# Antibody Fv against an Enterobacterales fimbrial biogenesis chaperone

A phenylalanine on one of the target's strands marked this site on the fimbrial biogenesis chaperone, with a lysine on a nearby strand. The binder was an antibody Fv. All structures and effects described here came from computation, and none from experiment.

Target sequence: MFAPSLSDDLPVNHAKELSWSKNGNQIIVKNPSAFYINFMFIKVNGQSIVMKDKNFVAPFSSASYSLPAGGGGKVEWKIINDMGGQSDLYQSSL

Starting design: VH: EVQLAESGGGLVQPGGSLRLSCAASGFTFSNYAMHWVRQVTGNGLEWVSTIYPDGSTSYSDSVKGRFTVSRENAKNALFLQINGLRAGDTAVYYCARGLREQVPIMALWGRGTLVTVSS VL: DIQMTQSPSSLSASLGDRVTITCRASQTILLFLNWYQQKPGKAPKLLIYGARLLEIGVPSRFSGSGSGTDFTLTISSLQPEDFATYYCQQFDTFTPYTFGQGTRLEIK

This is the structural model for those sequences.
């Protein structure tokens, strides 16, 4: 819905800036950018996260998902770019 | 044009109560989270409370249990009921709206209303 | 709660000077940081949001930088209307929003 008015900036340029953490049986993603980030998928230790109708995180916001069995570790994600295609694969710990 | 205007401040005894109001105009009030922030004379700013479009609320620990934030979307009005007032609650109270609908990047502020707790 | 510590508490500077004000968070807040200006008798005014983004209508001599725990507001060439108090504010999720104690900028 809302995006900043920076003419050459795009959501895909900020996909790697997402910050991931664990809180109990949840994985939390924080989006410190001014763009909606729409997920193609999220995987934790190779296992896809069930997103249902929450496949995005709003600007300057967070989202949470149920953590797959096995707890934390490696999180991987791709986003849907502005043309409807997929981004590079991003990954981080925890 | 786009404006917030607080009212309802005044002089009150310790333990007393006031109801602060904030009139909003020039934007779709029902879409925005609204915030109360206070400022003690000569000191810094302290976030007090937030109310979201869905009616959910949050409060700073210093006011939990004593203050109640509410809204009437049909009237473009935000309220703060402040009970059990103490000397430390003396401040100018601002209402604020975010730059983004639900994020506390406070782009719009009222001029403030002074609450003085005497005795 | 996340404590925000500004330095200096007050500062005197001459017109045309480059002025730097810092803000430190007690834990990482990524880029969840805003800067406000407040003149006597007025409400705060948003200058910078998301650590680095300039609010509409704010002169380009203002800029913000930093991430994580250490943040800087810079005024590249001080003007008479910049006499004010400046506040940082964190808005990280899952914590109460907190402000720095302010930095008062006076014209020398």
């Amino acid at each position: 819905m809302f995006a900043p008015s920076l003419s050459d900036d795009l959501p895909v340029n900020h996909a790697k800036e997402l910050s991931w953490s664990k809180n109990g049986n949840q994985i939390i993603v924080k989006n410190p950018s001014a763009f909606y980030i729409n997920f193609m998928f999220i995987k934790v230790n190779g296992q896809s996260i069930v997103m249902k109708d929450k496949n995005f995180v709003a600007p300057f916001s967070s989202a949470s998902y149920s953590l797959p069995a096995g707890g934390g570790g490696k999180v991987e994600w791709k986003i849907i770019n502005d043309m409807g295609g997929q981004s590079d694969l991003y990954q981080s710990s925890l | 044009e786009v404006q917030l205007a607080e009212s309802g401040g005044g002089l009150v005894q310790p333990g007393g109560s006031l109801r602060l109001s904030c009139a909003a105009s020039g934007f779709t009030f029902s879409n925005y989270a609204m915030h109360w922030v206070r400022q003690v004379t000569g000191n810094g700013l302290e976030w007090v409370s937030t109310i979201y479009p869905d009616g959910s609320t949050s409060y700073s620990d210093s006011v939990k249990g004593r203050f109640t934030v509410s809204r009437e979307n049909a009237k473009n009005a935000l309220f703060l009921q402040i009970n059990g007032l103490r000397a430390g609650d003396t401040a100018v109270y601002y209402c604020a709206r975010g730059l983004r609908e639900q994020v506390p990047i406070m782009a719009l502020w009222g001029r403030g209303t002074l609450v003085t707790v005497s005795s | 709660d996340i404590q925000m510590t500004q330095s200096p508490s007050s500062l005197s500077a001459s017109l045309g000077d480059r002025v730097t004000i810092t803000c430190r968070a007690s834990q990482t807040i990524l880029l969840f940081l805003n800067w406000y200006q407040q003149k006597p008798g007025k409400a705060p005014k948003l200058l910078i949001y998301g650590a680095r983004l300039l609010e509409i209508g704010v002169p380009s001599r203002f800029s913000g930088s930093g991430s994580g725990t250490d943040f800087t507001l810079t005024i590249s060439s001080l003007q008479p209307e910049d006499f004010a108090t400046y506040y940082c504010q964190q808005f990280d999720t899952f914590t109460p929003y907190t402000f720095g104690q302010g930095t008062r900028l006076e014209i020398k």

Numbering runs sequentially along each chain rather than by an antibody scheme. Binder residues are labelled heavy or light, and all others belong to the target. At the start, target F60 was surrounded by heavy V103 and I105 and light F32, Y49, L53 and F91. Target K30 lay against light L30, F32 and F94 and formed a salt bridge with light D92. Each trial was built on and compared with the template, meaning the best design so far.

Trial 1. Light F32N+T93S+F94S changed a CDR-L1 ring that covered target K30, N31, P32 and F60, a threonine beside S62, and a CDR-L3 ring against I28, K30 and S62. Predicted binding dropped sharply, and the starting design remained the template. The variant could not be placed reliably on the target. Trading two rings for small polar groups probably removed too much nonpolar surface, though the swaps were not separated.

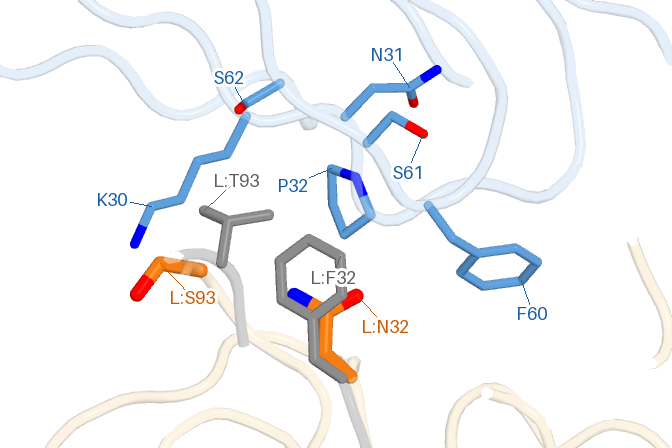
Light F32N and T93S are overlaid on the template's pose near target K30, N31, P32, F60, S61 and S62, with old side chains gray, new ones orange and target residues blue. These views use one predicted model apiece and draw its polar contacts as dashes; the description keeps to bonds found in a majority of the models.

Trial 2. Light Y49A+D92W replaced a framework tyrosine resting on target F60 and the aspartate paired with K30. The computed binding call was a large loss, and the template stayed. No dependable pose emerged. Alanine has little reach and tryptophan has no charge, so either swap could have been responsible.

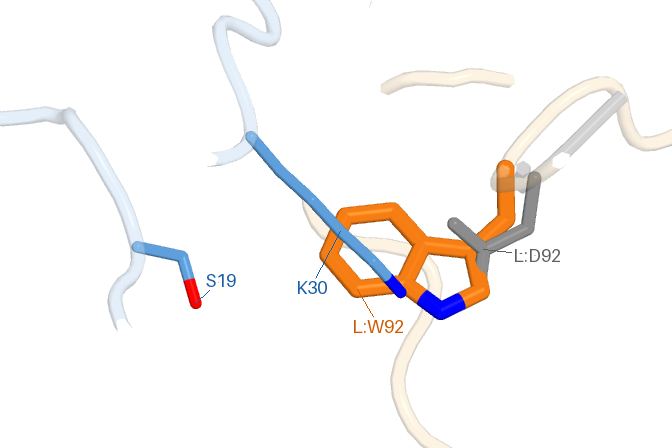
Light D92W is overlaid on the template's pose near target S19 and K30.

Trial 3. Heavy R100N with light G50Q+F91W altered a CDR-H3 arginine lying on target F2 and P59, a glycine grazing F60, and a ring pressed against F60. For predicted binding, the set was strongly detrimental and was discarded. The binder's position became uncertain. Both light swaps added bulk around F60, so crowding was one plausible cause.

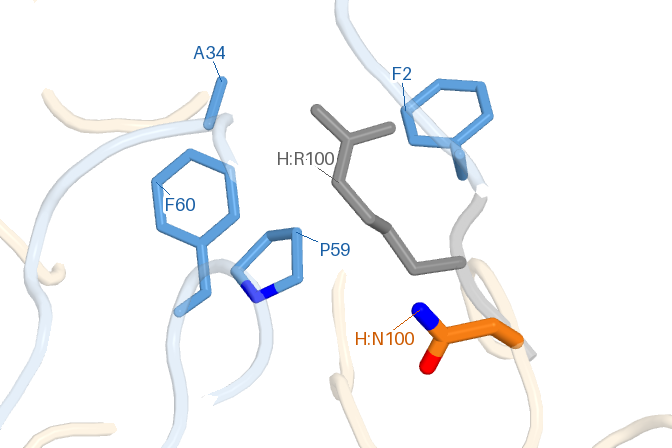
Heavy R100N is overlaid on the template's pose near target F2, A34, P59 and F60.

Trial 4. Light F91L+D92W changed neighbouring CDR-L3 residues, one touching target F60 and the other bridging to K30. Modelled binding fell steeply, leaving the template as it was. The complex had no trustworthy arrangement. As in trial 2, the lysine lost its acidic partner, but the loss of the ring at light 91 may also have mattered.

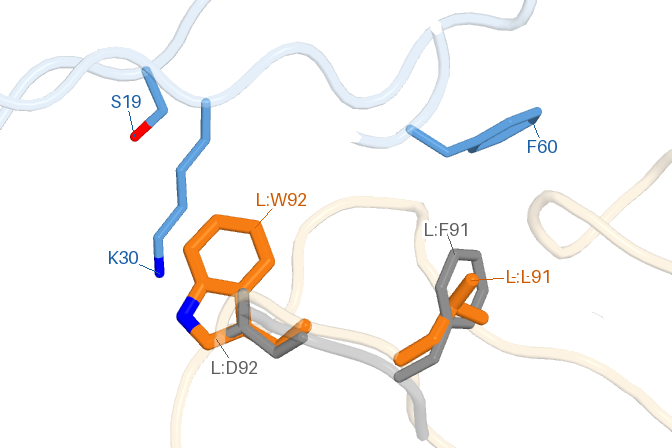
Light D92W and F91L are overlaid on the template's pose near target S19, K30 and F60.

Trial 5. Heavy R100G removed the side chain that lay against target F2 and P59. The predicted binding call was essentially no change, and the template kept its arginine. Glycine only brushed F2. The arginine's contacts therefore seemed dispensable, which pointed toward the light swaps as the likelier trouble in trial 3.

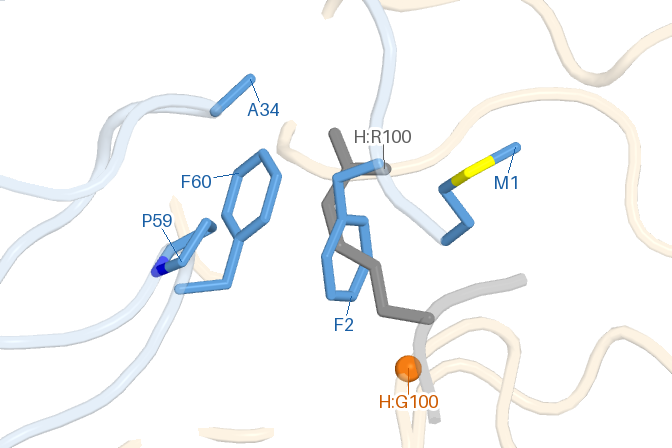
Heavy R100G is shown with target M1, F2, A34, P59 and F60.

Trial 6. Light F32Y added a hydroxyl to the ring spanning target K30, N31, P32 and F60. As far as predicted binding went, this lone swap was highly detrimental and was not kept. No convincing pose remained. The ring probably occupied a snug space with no room, or no hydrogen-bond partner, for an extra oxygen.

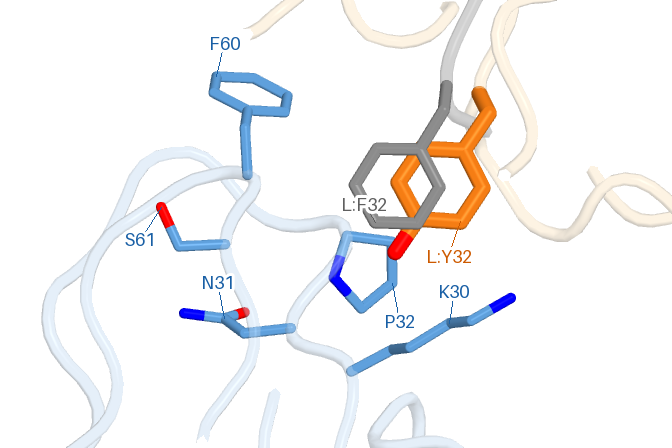
Light F32Y is shown with target K30, N31, P32, F60 and S61.

Trial 7. Light L30H+F91W replaced a CDR-L1 leucine against target S19 and K30 and the phenylalanine against F60. Expected binding dropped a long way, and the template held. The docking was unreliable. Histidine is more polar than leucine and tryptophan might crowd F60, but neither was tested alone.

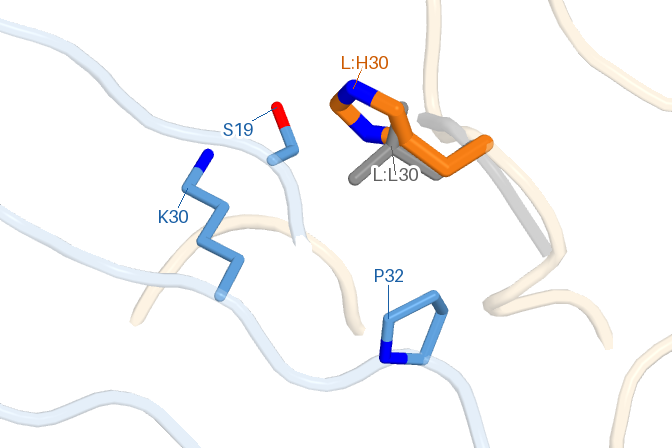
Light L30H is overlaid on the template's pose near target S19, K30 and P32.

Trial 8. Heavy M106A with light F94L changed a CDR-H3 methionine that had no lasting target contact and the ring on target I28, K30 and S62. The computed binding call was a gain, and this variant became the template. Light L94 kept I28 and K30 but let go of S62, while heavy A106 made no steady contact. Elsewhere, heavy L99 reached F2, light T93 reached S61, and heavy V103 eased away from F60. Leucine may have suited the aliphatic surface of I28 and the lysine stem, or the alanine may have let CDR-H3 settle differently.

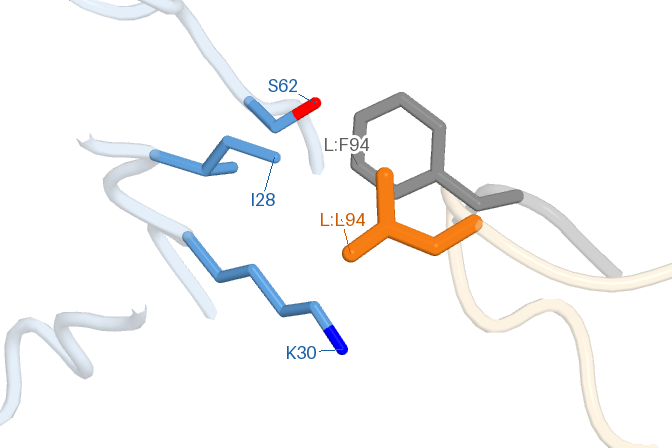
Light F94L is shown with target I28, K30 and S62.

Trial 9. Heavy D54E lengthened a CDR-H2 acid that had no regular contact with the target. For modelled binding it was neutral, and it was not adopted. The glutamate also stayed clear of the interface, as might be expected of a conservative swap away from the site.

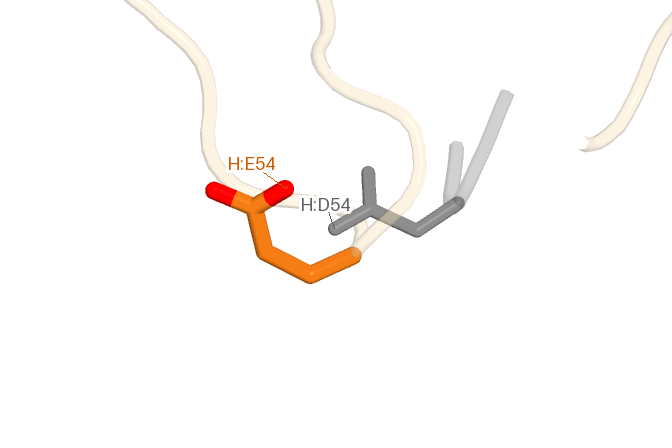
Heavy D54E is shown, with no target residue close enough to draw.

Trial 10. Light L31I+Y49H+T93F changed a leucine on target P32, the tyrosine now touching F2 and F60, and a threonine that lay against S61 and S62 and hydrogen-bonded to the latter. Predicted binding fell sharply, so the template was retained. No reliable pose was found. A large ring may not have fitted beside the serines, or histidine may have covered F60 less well.

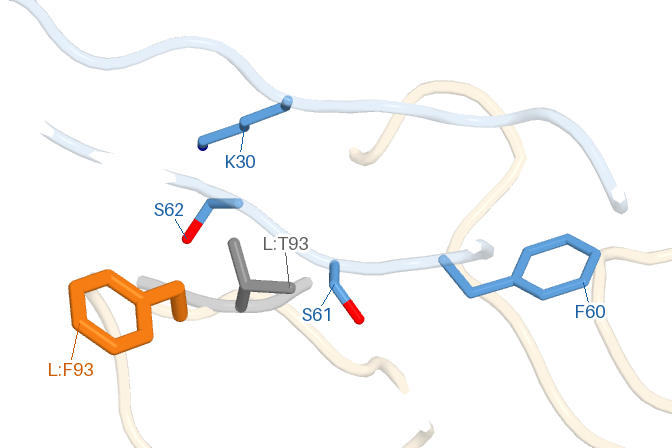
Light T93F is shown with target K30, F60, S61 and S62.

Trial 11. Light I56A+D92F replaced a CDR-L2 residue without steady target contact and the acid paired with target K30. The predicted binding call was a large loss, and both swaps were dropped. The pose was again uncertain. Since light 56 lay outside the interface, the missing salt bridge or the added bulk at light 92 was the likelier explanation.

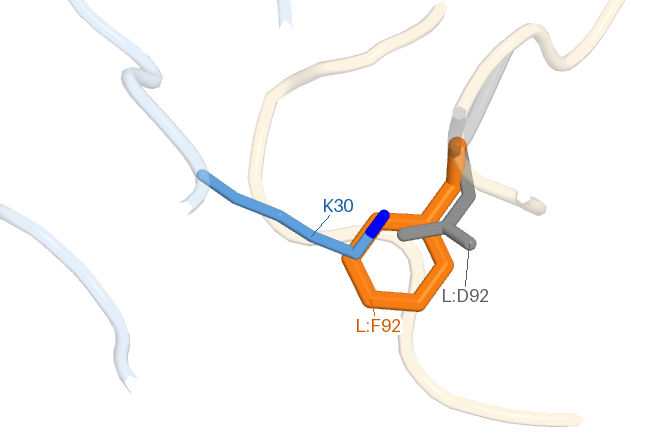
Light D92F is shown with target K30.

Trial 12. Light L30R+F32W+L94F changed residues that all touched target K30, with light L30 also on S19, light F32 on P32 and F60, and light L94 on I28. The combination was very detrimental to computed binding and was set aside. It gave no credible placement. Arginine brought positive charge near the lysine, and tryptophan enlarged a ring that had not tolerated a hydroxyl. Phenylalanine at light 94 had been compatible with the starting pose, making it a weaker suspect.

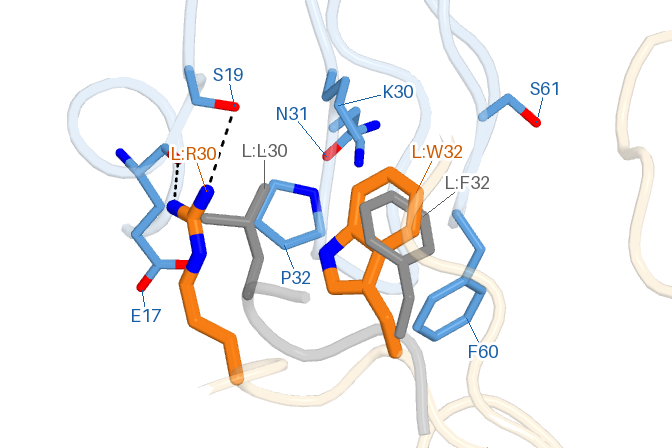
Light F32W and L30R are shown with target E17, S19, K30, N31, P32, F60 and S61.

Trial 13. Heavy I105L with light F32L+G50I altered the surroundings of target F60, which the isoleucine and phenylalanine packed against and the glycine just reached. Expected binding dropped steeply, and the template was unchanged. The binder found no well-defined position. All the new side chains were hydrophobic, suggesting that shape mattered here as well as nonpolar character.

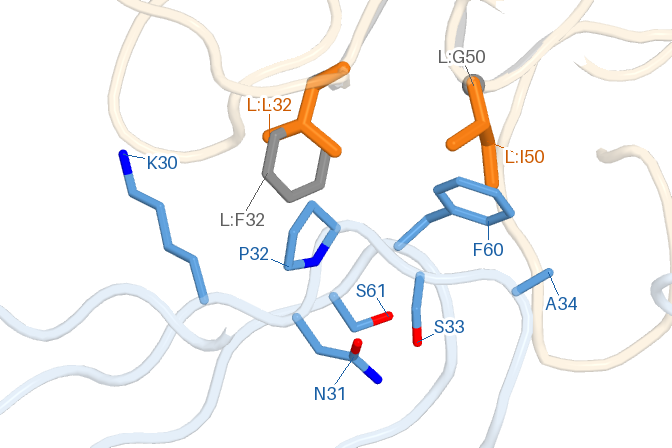
Light F32L and G50I are overlaid on the template's pose near target K30, N31, P32, A34 and F60.

Trial 14. Light T93P replaced the threonine that touched target S61 and S62 and hydrogen-bonded to S62. The modelled binding call was a large gain, and the swap entered the template. Proline gave up the hydrogen bond but lay against both serines and also K30. Heavy L99 lost its packing on F2, light L31 on P32, and light L53 on F60. The compact ring may have fitted the surface better while stiffening CDR-L3 next to the salt bridge.

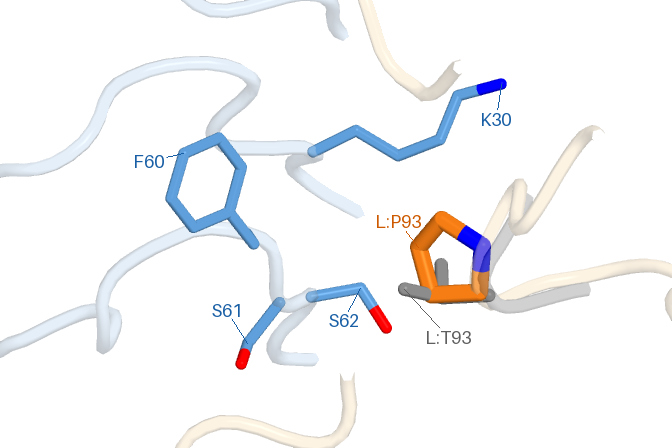
Light T93P is shown with target K30, F60, S61 and S62.

Trial 15. Light F32Y+D92I+L94F changed the ring across target K30, N31, P32 and F60, the acid bridging to K30, and the leucine on I28 and K30. As far as predicted binding went, the set was severely detrimental, and the template stood. No secure pose resulted. Light F32Y had been enough to cause this on the starting design, so little could be learned about the other swaps.

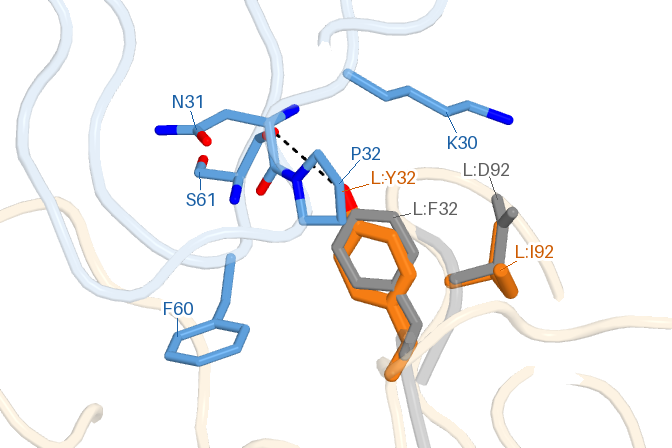
Light F32Y and D92I are shown with target K30, N31, P32, F60 and S61.

Trial 16. Heavy Y52S+V103I with light L31K changed a CDR-H2 tyrosine lacking steady contact, a valine skimming target F60, and a leucine skimming P32. Computed binding rose, and the variant became the template. Heavy I103 packed against P59, light K31 lightly touched E17 and P32, and heavy S52 had no stable contact. The longer isoleucine and a positive charge near E17 could each have helped, although no salt bridge to E17 appeared and no swap was isolated.

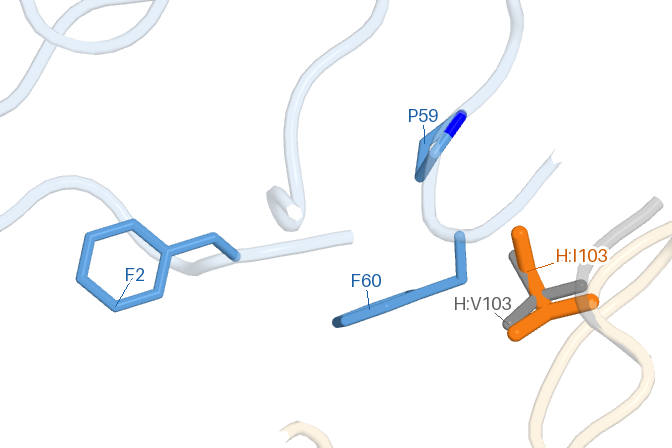
Heavy V103I is shown with target F2, P59 and F60.

The best design was the one from trial 16, carrying heavy Y52S+V103I+M106A and light L31K+T93P+F94L. Its predicted binding was far better than that of the start, and its interface was modelled with confidence.

Final design: VH: EVQLAESGGGLVQPGGSLRLSCAASGFTFSNYAMHWVRQVTGNGLEWVSTISPDGSTSYSDSVKGRFTVSRENAKNALFLQINGLRAGDTAVYYCARGLREQIPIAALWGRGTLVTVSS VL: DIQMTQSPSSLSASLGDRVTITCRASQTILKFLNWYQQKPGKAPKLLIYGARLLEIGVPSRFSGSGSGTDFTLTISSLQPEDFATYYCQQFDPLTPYTFGQGTRLEIK

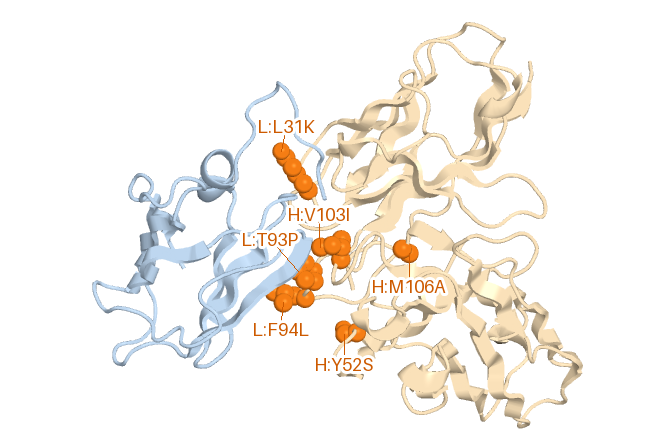
The whole final complex is shown with the target pale blue, the binder pale orange and the side chains that differ from the start as orange spheres.

The predictions favored a binder that gripped target F60 and K30, mainly through its light chain. Around F60 they favored aromatic rings at light F32, Y49 and F91, with heavy I105 alongside and light G50 left small. Light F32 had the clearest requirement, since even tyrosine was enough to unsettle the pose; the other positions were changed only in combination. At K30 they favored an acid at light 92 for the charge, with nonpolar light L30, P93 and L94 around the stem. Proline at light 93 was the only swap shown to improve predicted binding by itself.

At the edges, heavy I103 on target P59 and light K31 near E17 belonged to a favorable combination, while heavy R100 and D54 tolerated their single swaps. The changes to avoid, on these predictions, were replacing light F32, putting a hydrophobic residue in place of light D92, and adding bulk around target F60.